Biochemist: Our target is ammonia monooxygenase from bacteria, and the chain shown may be only one domain of it.
Target sequence: MSAIGQKLRKTQGGIILWCPACHSGHEVKLGRNGWAWNNRDDSPTIIPSVYMSVGDWKCHCIVKDGRIEYLTDSTHDLRGKSVELPDWPFSGEPT
The binder is a 63-residue miniprotein.
Starting binder sequence: QTIPELYLKYPELFRILRDGGHIFVNATRLDSERENREIERVAFALKRFYEERGFKAHVSMIQ

The two are predicted to dock like this:
Amino acid sequence: MSAIGQKLRKTQGGIILWCPACHSGHEVKLGRNGWAWNNRDDSPTIIPSVYMSVGDWKCHCIVKDGRIEYLTDSTHDLRGKSVELPDWPFSGEPT
Amino acid sequence: QTIPELYLKYPELFRILRDGGHIFVNATRLDSERENREIERVAFALKRFYEERGFKAHVSMIQ
Repeated sequence: MSAIGQKLRKTQGGIILWCPACHSGHEVKLGRNGWAWNNRDDSPTIIPSVYMSVGDWKCHCIVKDGRIEYLTDSTHDLRGKSVELPDWPFSGEPT
Repeated sequence: QTIPELYLKYPELFRILRDGGHIFVNATRLDSERENREIERVAFALKRFYEERGFKAHVSMIQ
């Protein structure tokens, strides 16, 4: 995956960011039927909210101005909190 | 069934991304929970497949 600054990585049809609550990447597709992105790498805003769910795990969050705001319908311990979007935790380009 | 066969049957719902020793199995959630259970089963089978091959693998399902 190609780097988009420190926080984002480029995917085939979108971008991926690191969620510290899920310990995984949240990939959002960009374009007409996907998410809007403010084109900032250091302070990204993604519209609309991002909903990730696997089994009973739910992460519902808003990415705004380089922060993740976790909504209270999330099941994890960061629900209702806001944190800085972390740098992508892995180095290097895909090989 | 092997992981490659299940993935080939539903390739449009899955994206496999690599960053060094990490694999991201990213799946699309649908409106049907019955379909999402099947998608989840495939995604975790792919995760196990890559873990058996020495990767750290992650699953995410986003709607």
Every structure and every outcome we discuss is computed by a prediction model, not measured. Round one is p.His22Val/p.Ile62Val. What do those binder residues do beforehand?

Structural biologist: His22 sits on a strand against the target's Phe90. Ile62, on another strand, rests among the target's His26, Trp35, Val50 and Met52. The double substitution scores below the parent sequence in silico, so the parent stays. Both valines keep their neighbors, and binder residues His58 and Ser60 even gain hydrogen bonds to the target's His23 backbone and His26. Perhaps the smaller side chains simply cover less surface.

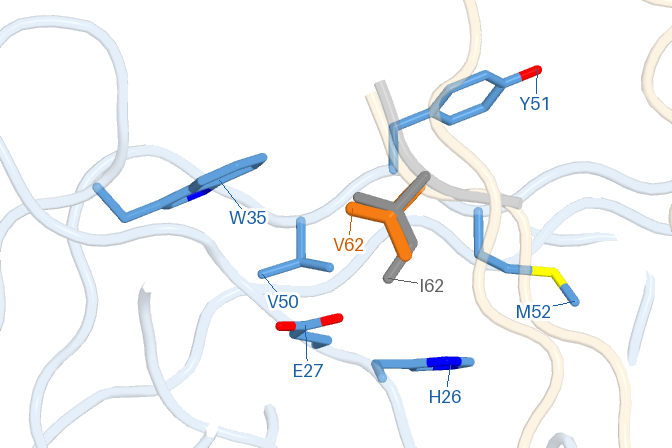
Binder p.Ile62Val with target residues His26, Glu27, Trp35, Val50, Tyr51 and Met52; old side chain gray, new one orange, target blue. Throughout, dashed lines are the polar contacts of just the one model drawn; some don't hold up in repeat predictions, and the text doesn't count them.

Biochemist: Next, p.Met61Leu/p.Gln63Leu, on the same strand as Ile62.

Structural biologist: Both residues pair backbone to backbone with the target, Met61 with Ser53 and Gln63 with Tyr51. Met61's side chain also lies on Val54. The variant is predicted to bind about as well as the parent sequence, which is kept. Both backbone pairings persist, as they can when only side chains change. Leu61 loses Val54, as does the binder's Glu40, while Arg29 shifts toward the target's Tyr51.

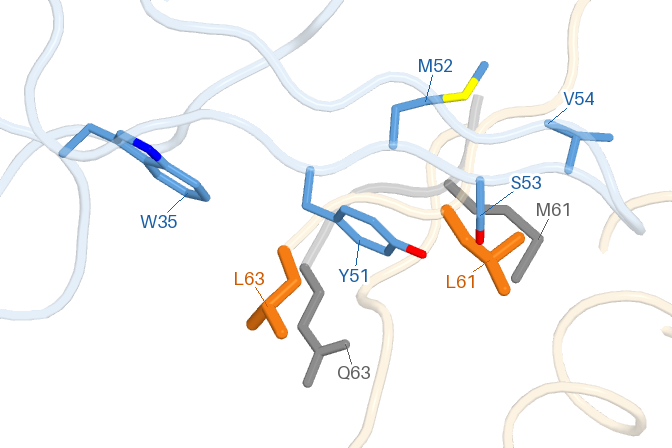
Binder p.Met61Leu/p.Gln63Leu beside target residues Trp35, Tyr51, Met52, Ser53 and Val54.

Biochemist: Round three is p.Phe24Leu/p.Asn26Ile/p.Ser60Gly/p.Met61Tyr.

Structural biologist: Phe24 is a strand residue touching the target's Met1, Trp18, Gly25, Trp88 and Phe90. Asn26 hydrogen-bonds to Glu27, Ser60 to the backbone of Gly25, and Met61 is as before. The set is computed to be highly unfavorable, and the parent stands. The model no longer places the binder reliably, so there are no new contacts to read. One suspect is Ile26, whose side chain cannot hydrogen-bond to Glu27, but four changes came together.

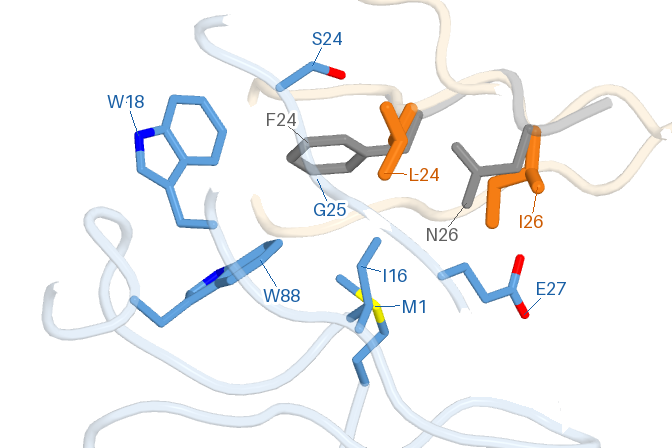
Binder p.Phe24Leu and p.Asn26Ile, laid onto the parent's pose, with target residues Met1, Ile16, Trp18, Ser24, Gly25, Glu27 and Trp88.

Biochemist: Now p.Arg15Tyr/p.His22Phe/p.Arg29Glu/p.Met61Leu.

Structural biologist: Arg15, on the first strand, forms a salt bridge with the target's Glu27. Arg29, in a loop, lies on Ser53 and hydrogen-bonds to its backbone. His22 and Met61 hold the positions already described. This variant is a far poorer predicted binder than the parent sequence, which carries on. Its docking is too uncertain to interpret. Losing the positive charge opposite Glu27 is a plausible cost, though not one this round isolates.

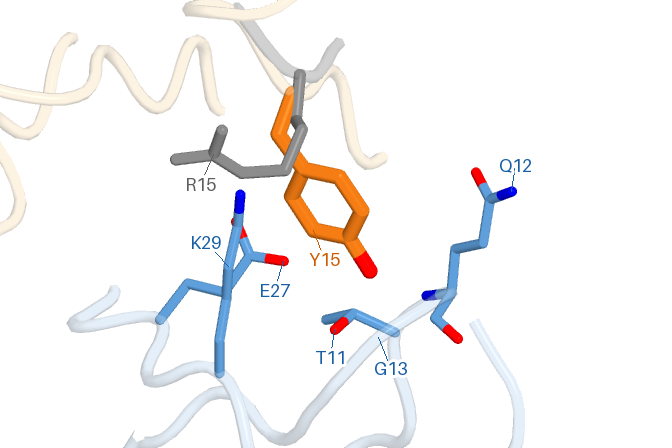
Binder p.Arg15Tyr, laid onto the parent's pose, with target residues Thr11, Gln12, Gly13, Glu27 and Lys29.

Biochemist: What about p.Phe24Tyr/p.Asn26His/p.Thr28Asn/p.Gln63Phe?

Structural biologist: Phe24, Asn26 and Gln63 have the roles given above; Thr28 has no lasting contact with the target. In silico, the combination underperforms the parent by a wide margin and is dropped. Again the predicted placement is unreliable. The old contacts don't explain this: tyrosine keeps an aromatic ring and histidine can still hydrogen-bond.

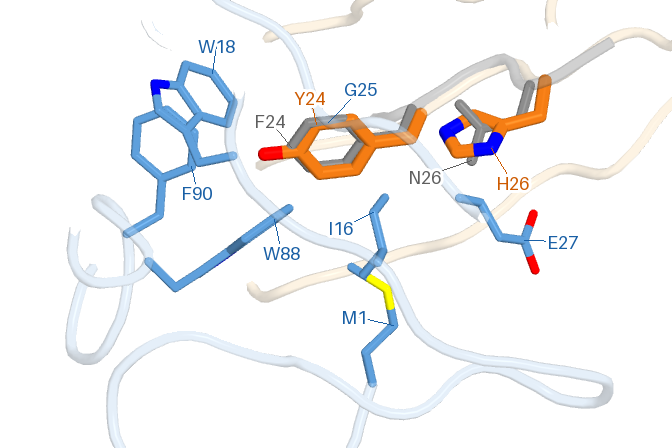
Binder p.Phe24Tyr and p.Asn26His with target residues Met1, Ile16, Trp18, Gly25, Glu27, Trp88 and Phe90.

Biochemist: Then p.Gly21Asp/p.His22Asn, at the turn between the first two strands.

Structural biologist: Gly21 makes no steady contact, and His22 is the residue against Phe90. The pair is predicted to weaken binding, so the parent sequence is unchanged. Asn22 still touches Phe90 and Asp21 touches nothing steadily, but the binder's Arg29 loses its hydrogen bond to the backbone of Ser53. Asparagine also lacks an aromatic ring to set against Phe90, which may contribute.

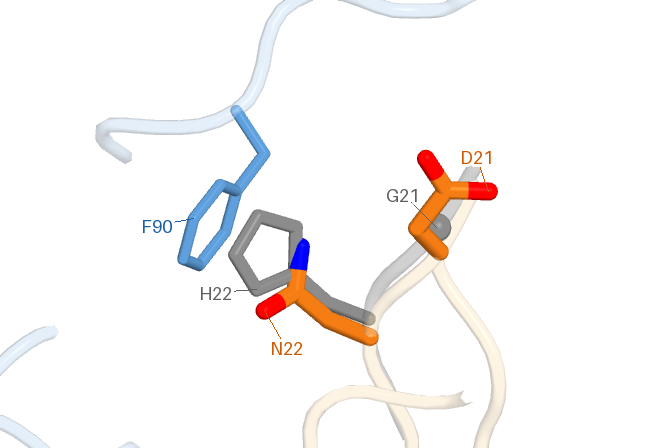
Binder p.His22Asn and p.Gly21Asp near target residue Phe90.

Biochemist: Round seven: p.His22Leu/p.Arg29Asn/p.Phe44Met/p.Val59Gln.

Structural biologist: His22 faces Phe90, and Arg29 holds Ser53. Phe44, on the second helix, lies against Val54, while Val59 only grazes Ser24 and Val54. The variant scores far below the parent sequence, which remains the reference. No dependable interface is modelled. Asparagine is shorter than arginine and uncharged, so a weaker hold on Ser53 is possible, but the other three changes are equally open to blame.

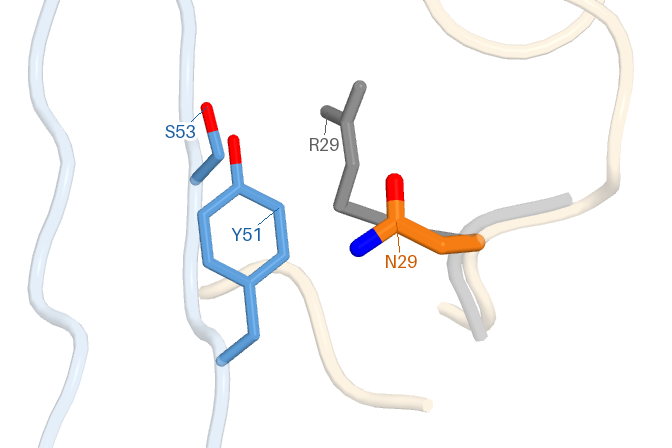
Binder p.Arg29Asn, laid onto the parent's pose, with target residues Tyr51 and Ser53.

Biochemist: And p.Leu17Phe/p.Phe24Leu?

Structural biologist: Leu17, on the first strand, touches the target's Met1 and Thr11; Phe24 has the broad contacts listed earlier. This pair outperforms the parent sequence in silico, and both substitutions are carried forward. Phe17 now also reaches Ile16 and Glu27, while Leu24 keeps only Trp88. Nearby, Asp19 touches Phe90, and Asn26 bonds to the backbones of Gly25 and Glu27 instead of Glu27's side chain. The larger residue at 17 may offset the smaller one at 24, but the pair shares the credit.

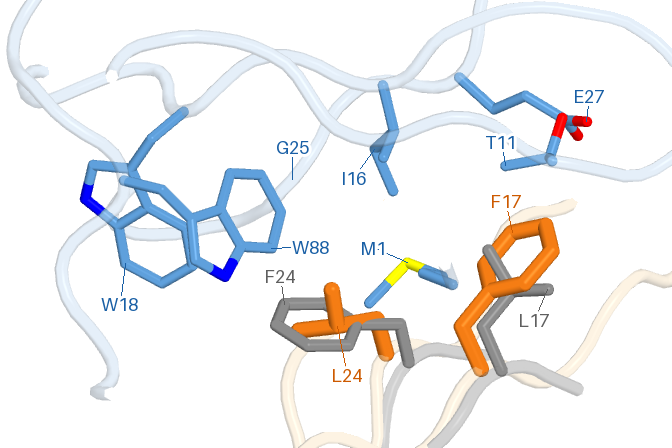
Binder p.Phe24Leu and p.Leu17Phe with target residues Met1, Thr11, Ile16, Trp18, Gly25, Glu27 and Trp88.

Biochemist: On that new parent, p.Arg15Asp/p.Asp19Ile/p.His22Tyr/p.His58Leu.

Structural biologist: Arg15 still pairs with Glu27, though the target's Lys29 is close by. Asp19 hydrogen-bonds to Trp88 and touches Phe90, as His22 does. His58 touches Trp18 and Ser24 and hydrogen-bonds to the backbone of His23. The set is computed to be strongly unfavorable, and the parent is retained. The model offers no firm pose. An acid at 15 would repel Glu27, a likely but unisolated problem.

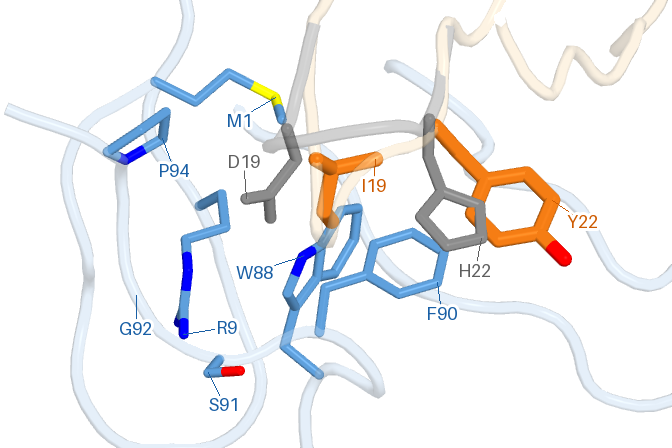
Binder p.Asp19Ile and p.His22Tyr, laid onto the parent's pose, with target residues Met1, Arg9, Trp88, Phe90, Ser91, Gly92 and Pro94.

Biochemist: Round ten is a single substitution, p.Phe17Leu, with Leu24 left in place.

Structural biologist: Phe17 covers Met1, Thr11, Ile16 and Glu27. Changing it alone makes a poorer predicted binder, so Phe17 stays in the parent sequence. Leu17 touches only Met1. Asn26 returns to Glu27's side chain, and Val59's backbone hydrogen bond to Ser24 disappears. In this setting, the smaller side chain probably covers too little of the target.

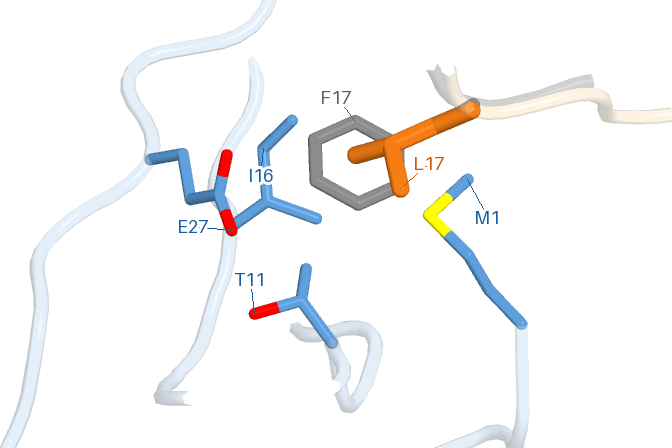
Binder p.Phe17Leu with target residues Met1, Thr11, Ile16 and Glu27.

Biochemist: Now p.Arg15Lys/p.Asn26Glu/p.Phe44Met/p.Ser60Thr.

Structural biologist: Arg15 pairs with Glu27, Asn26 bonds to the backbones of Gly25 and Glu27, Phe44 lies on Val54, and Ser60 contacts and hydrogen-bonds to His26. The variant is predicted to weaken binding severely; the parent holds. Its position on the target cannot be trusted. Lysine preserves the charge at 15, whereas Glu26 brings a negative charge near Glu27, making repulsion a reasonable suspicion.

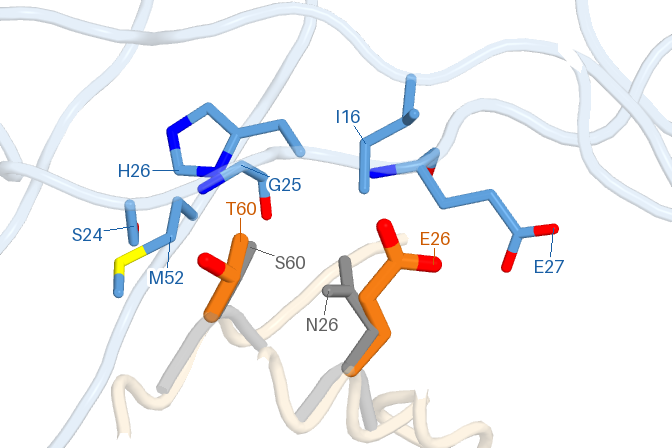
Binder p.Ser60Thr and p.Asn26Glu, laid onto the parent's pose, with target residues Ile16, Ser24, Gly25, His26, Glu27 and Met52.

Biochemist: Next comes p.Phe17Leu/p.His22Phe/p.Leu24Phe/p.His58Tyr.

Structural biologist: In the parent, Phe17 has its four neighbors, His22 has Phe90, Leu24 has Trp88, and His58 has Trp18, Ser24 and the His23 backbone. The combination scores far below the parent sequence and is not adopted. Yet the interface is still modelled: Phe22 touches Phe90 and Pro94, Phe24 regains Met1 and Phe90, and Tyr58 touches Trp18 and Phe90. These contacts don't account for so large a drop.

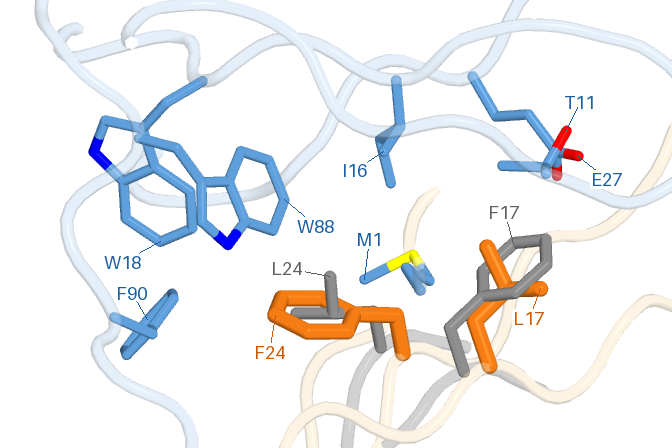
Binder p.Leu24Phe and p.Phe17Leu with target residues Met1, Thr11, Ile16, Trp18, Glu27, Trp88 and Phe90.

Biochemist: Take p.His58Tyr by itself, then.

Structural biologist: His58 starts with the contacts just described. Alone, the substitution is predicted to strengthen binding, and Tyr58 joins the parent sequence. It touches Trp18, His23, Ser24 and also Phe90, though histidine's hydrogen bond to the His23 backbone is gone. Tyrosine's larger aromatic side chain probably gains more against this aromatic patch than that bond was worth.

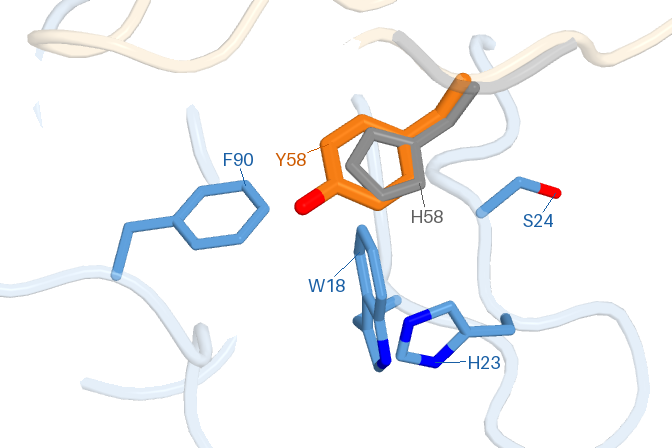
Binder p.His58Tyr with target residues Trp18, His23, Ser24 and Phe90.

Biochemist: With Tyr58 in place, p.Phe17Ile/p.Arg18Pro.

Structural biologist: Phe17 keeps its contacts with Met1, Thr11, Ile16 and Glu27; its neighbor Arg18 has only marginal contact with Met1. The double substitution is a much poorer predicted binder, and the parent is unchanged. The binding pose is lost to uncertainty. Proline fits badly within a strand, so Pro18 may disturb the first one, but Ile17 could also contribute.

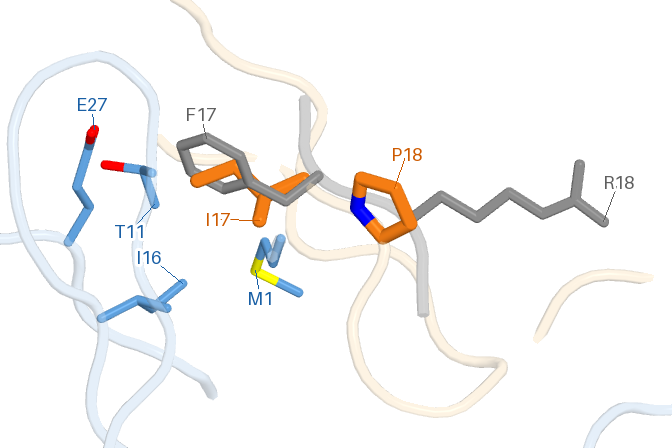
Binder p.Phe17Ile and p.Arg18Pro, laid onto the parent's pose, with target residues Met1, Thr11, Ile16 and Glu27.

Biochemist: How about p.Leu24Val/p.Glu40His/p.Phe44His/p.Met61Ile?

Structural biologist: Leu24 now touches Met1, Ile16 and Trp88. Glu40 and Phe44, both on the second helix, lie on Val54, and Glu40 also hydrogen-bonds to the backbone of Gly55. Met61 pairs with Ser53 and touches Val54. Together the changes greatly underperform the parent in silico, so none is kept. No credible arrangement emerges. His44 is more polar than phenylalanine and so less suited to Val54, one possible factor among four.

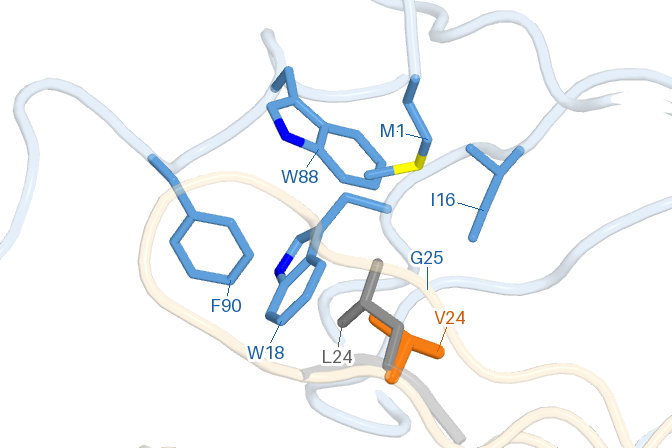
Binder p.Leu24Val, laid onto the parent's pose, with target residues Met1, Ile16, Trp18, Gly25, Trp88 and Phe90.

Biochemist: And p.Phe17Leu/p.Ser32Asp/p.Glu52Arg/p.Met61Val?

Structural biologist: Phe17 and Met61 have their usual contacts; Ser32, in a loop, and Glu52, on the second helix, have no steady ones. This set is computed to be favorable, scoring above the parent sequence, and all four changes are adopted. Leu17 touches Thr11 and Glu27, and Val61 keeps both its backbone pairing and Val54. Asp32 and Arg52 still make no steady contact. The contacts don't show where the gain arises, especially since Leu17 alone was unfavorable before Tyr58 arrived.

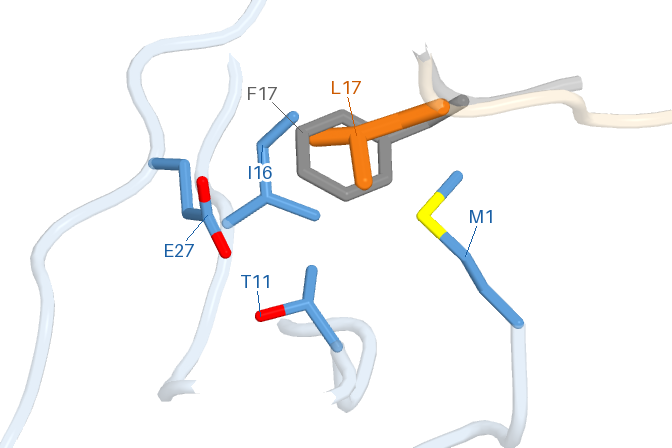
Binder p.Phe17Leu with target residues Met1, Thr11, Ile16 and Glu27.

Biochemist: Which design is best overall, and what does it teach?

Structural biologist: This last one, predicted to be far better than the start. It differs by p.Phe24Leu/p.Ser32Asp/p.Glu52Arg/p.His58Tyr/p.Met61Val, with position 17 back to leucine.
Final binder sequence: QTIPELYLKYPELFRILRDGGHILVNATRLDDERENREIERVAFALKRFYERRGFKAYVSVIQ

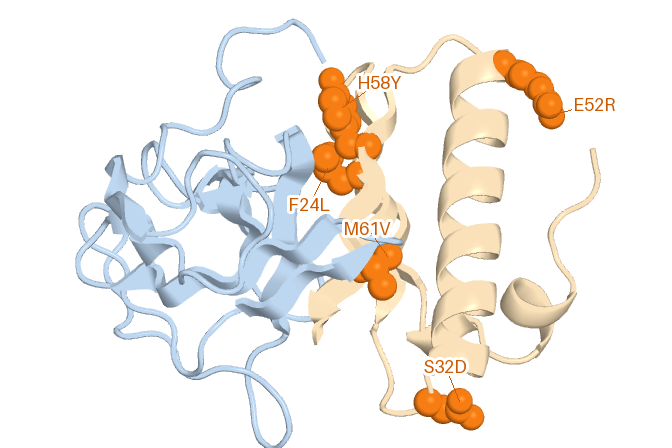
The whole final complex, with the target pale blue, the binder pale orange and the side chains that differ from the start shown as orange spheres.

Biochemist: So what does this target want from a binder?

Structural biologist: The clearest lesson is at 58, where the predictions favor a large aromatic against Trp18 and Phe90; tyrosine improves the design on its own. At 24, leucine against Ile16 and Trp88 is favored, though it arrived with Phe17. Position 17 needs a nonpolar side chain whose best size depends on its surroundings.

Around them, the predictions favor keeping Arg15 for Glu27, Asp19 for Trp88, Asn26 for the Gly25–Glu27 stretch, Arg29 for Ser53, and Ser60 for His26. His22 suits Phe90 and Glu93, and no replacement tried there helps. Ile62 fills its pocket better than valine seems to, though that test also changed His22. On the Val54 side, Phe44 and Glu40 are worth keeping, while 61 tolerates valine or leucine.

What to avoid is less certain, because most losing substitutions came in groups. The sensible cautions are acids facing Glu27, proline in the first strand, and replacing several contact residues at once.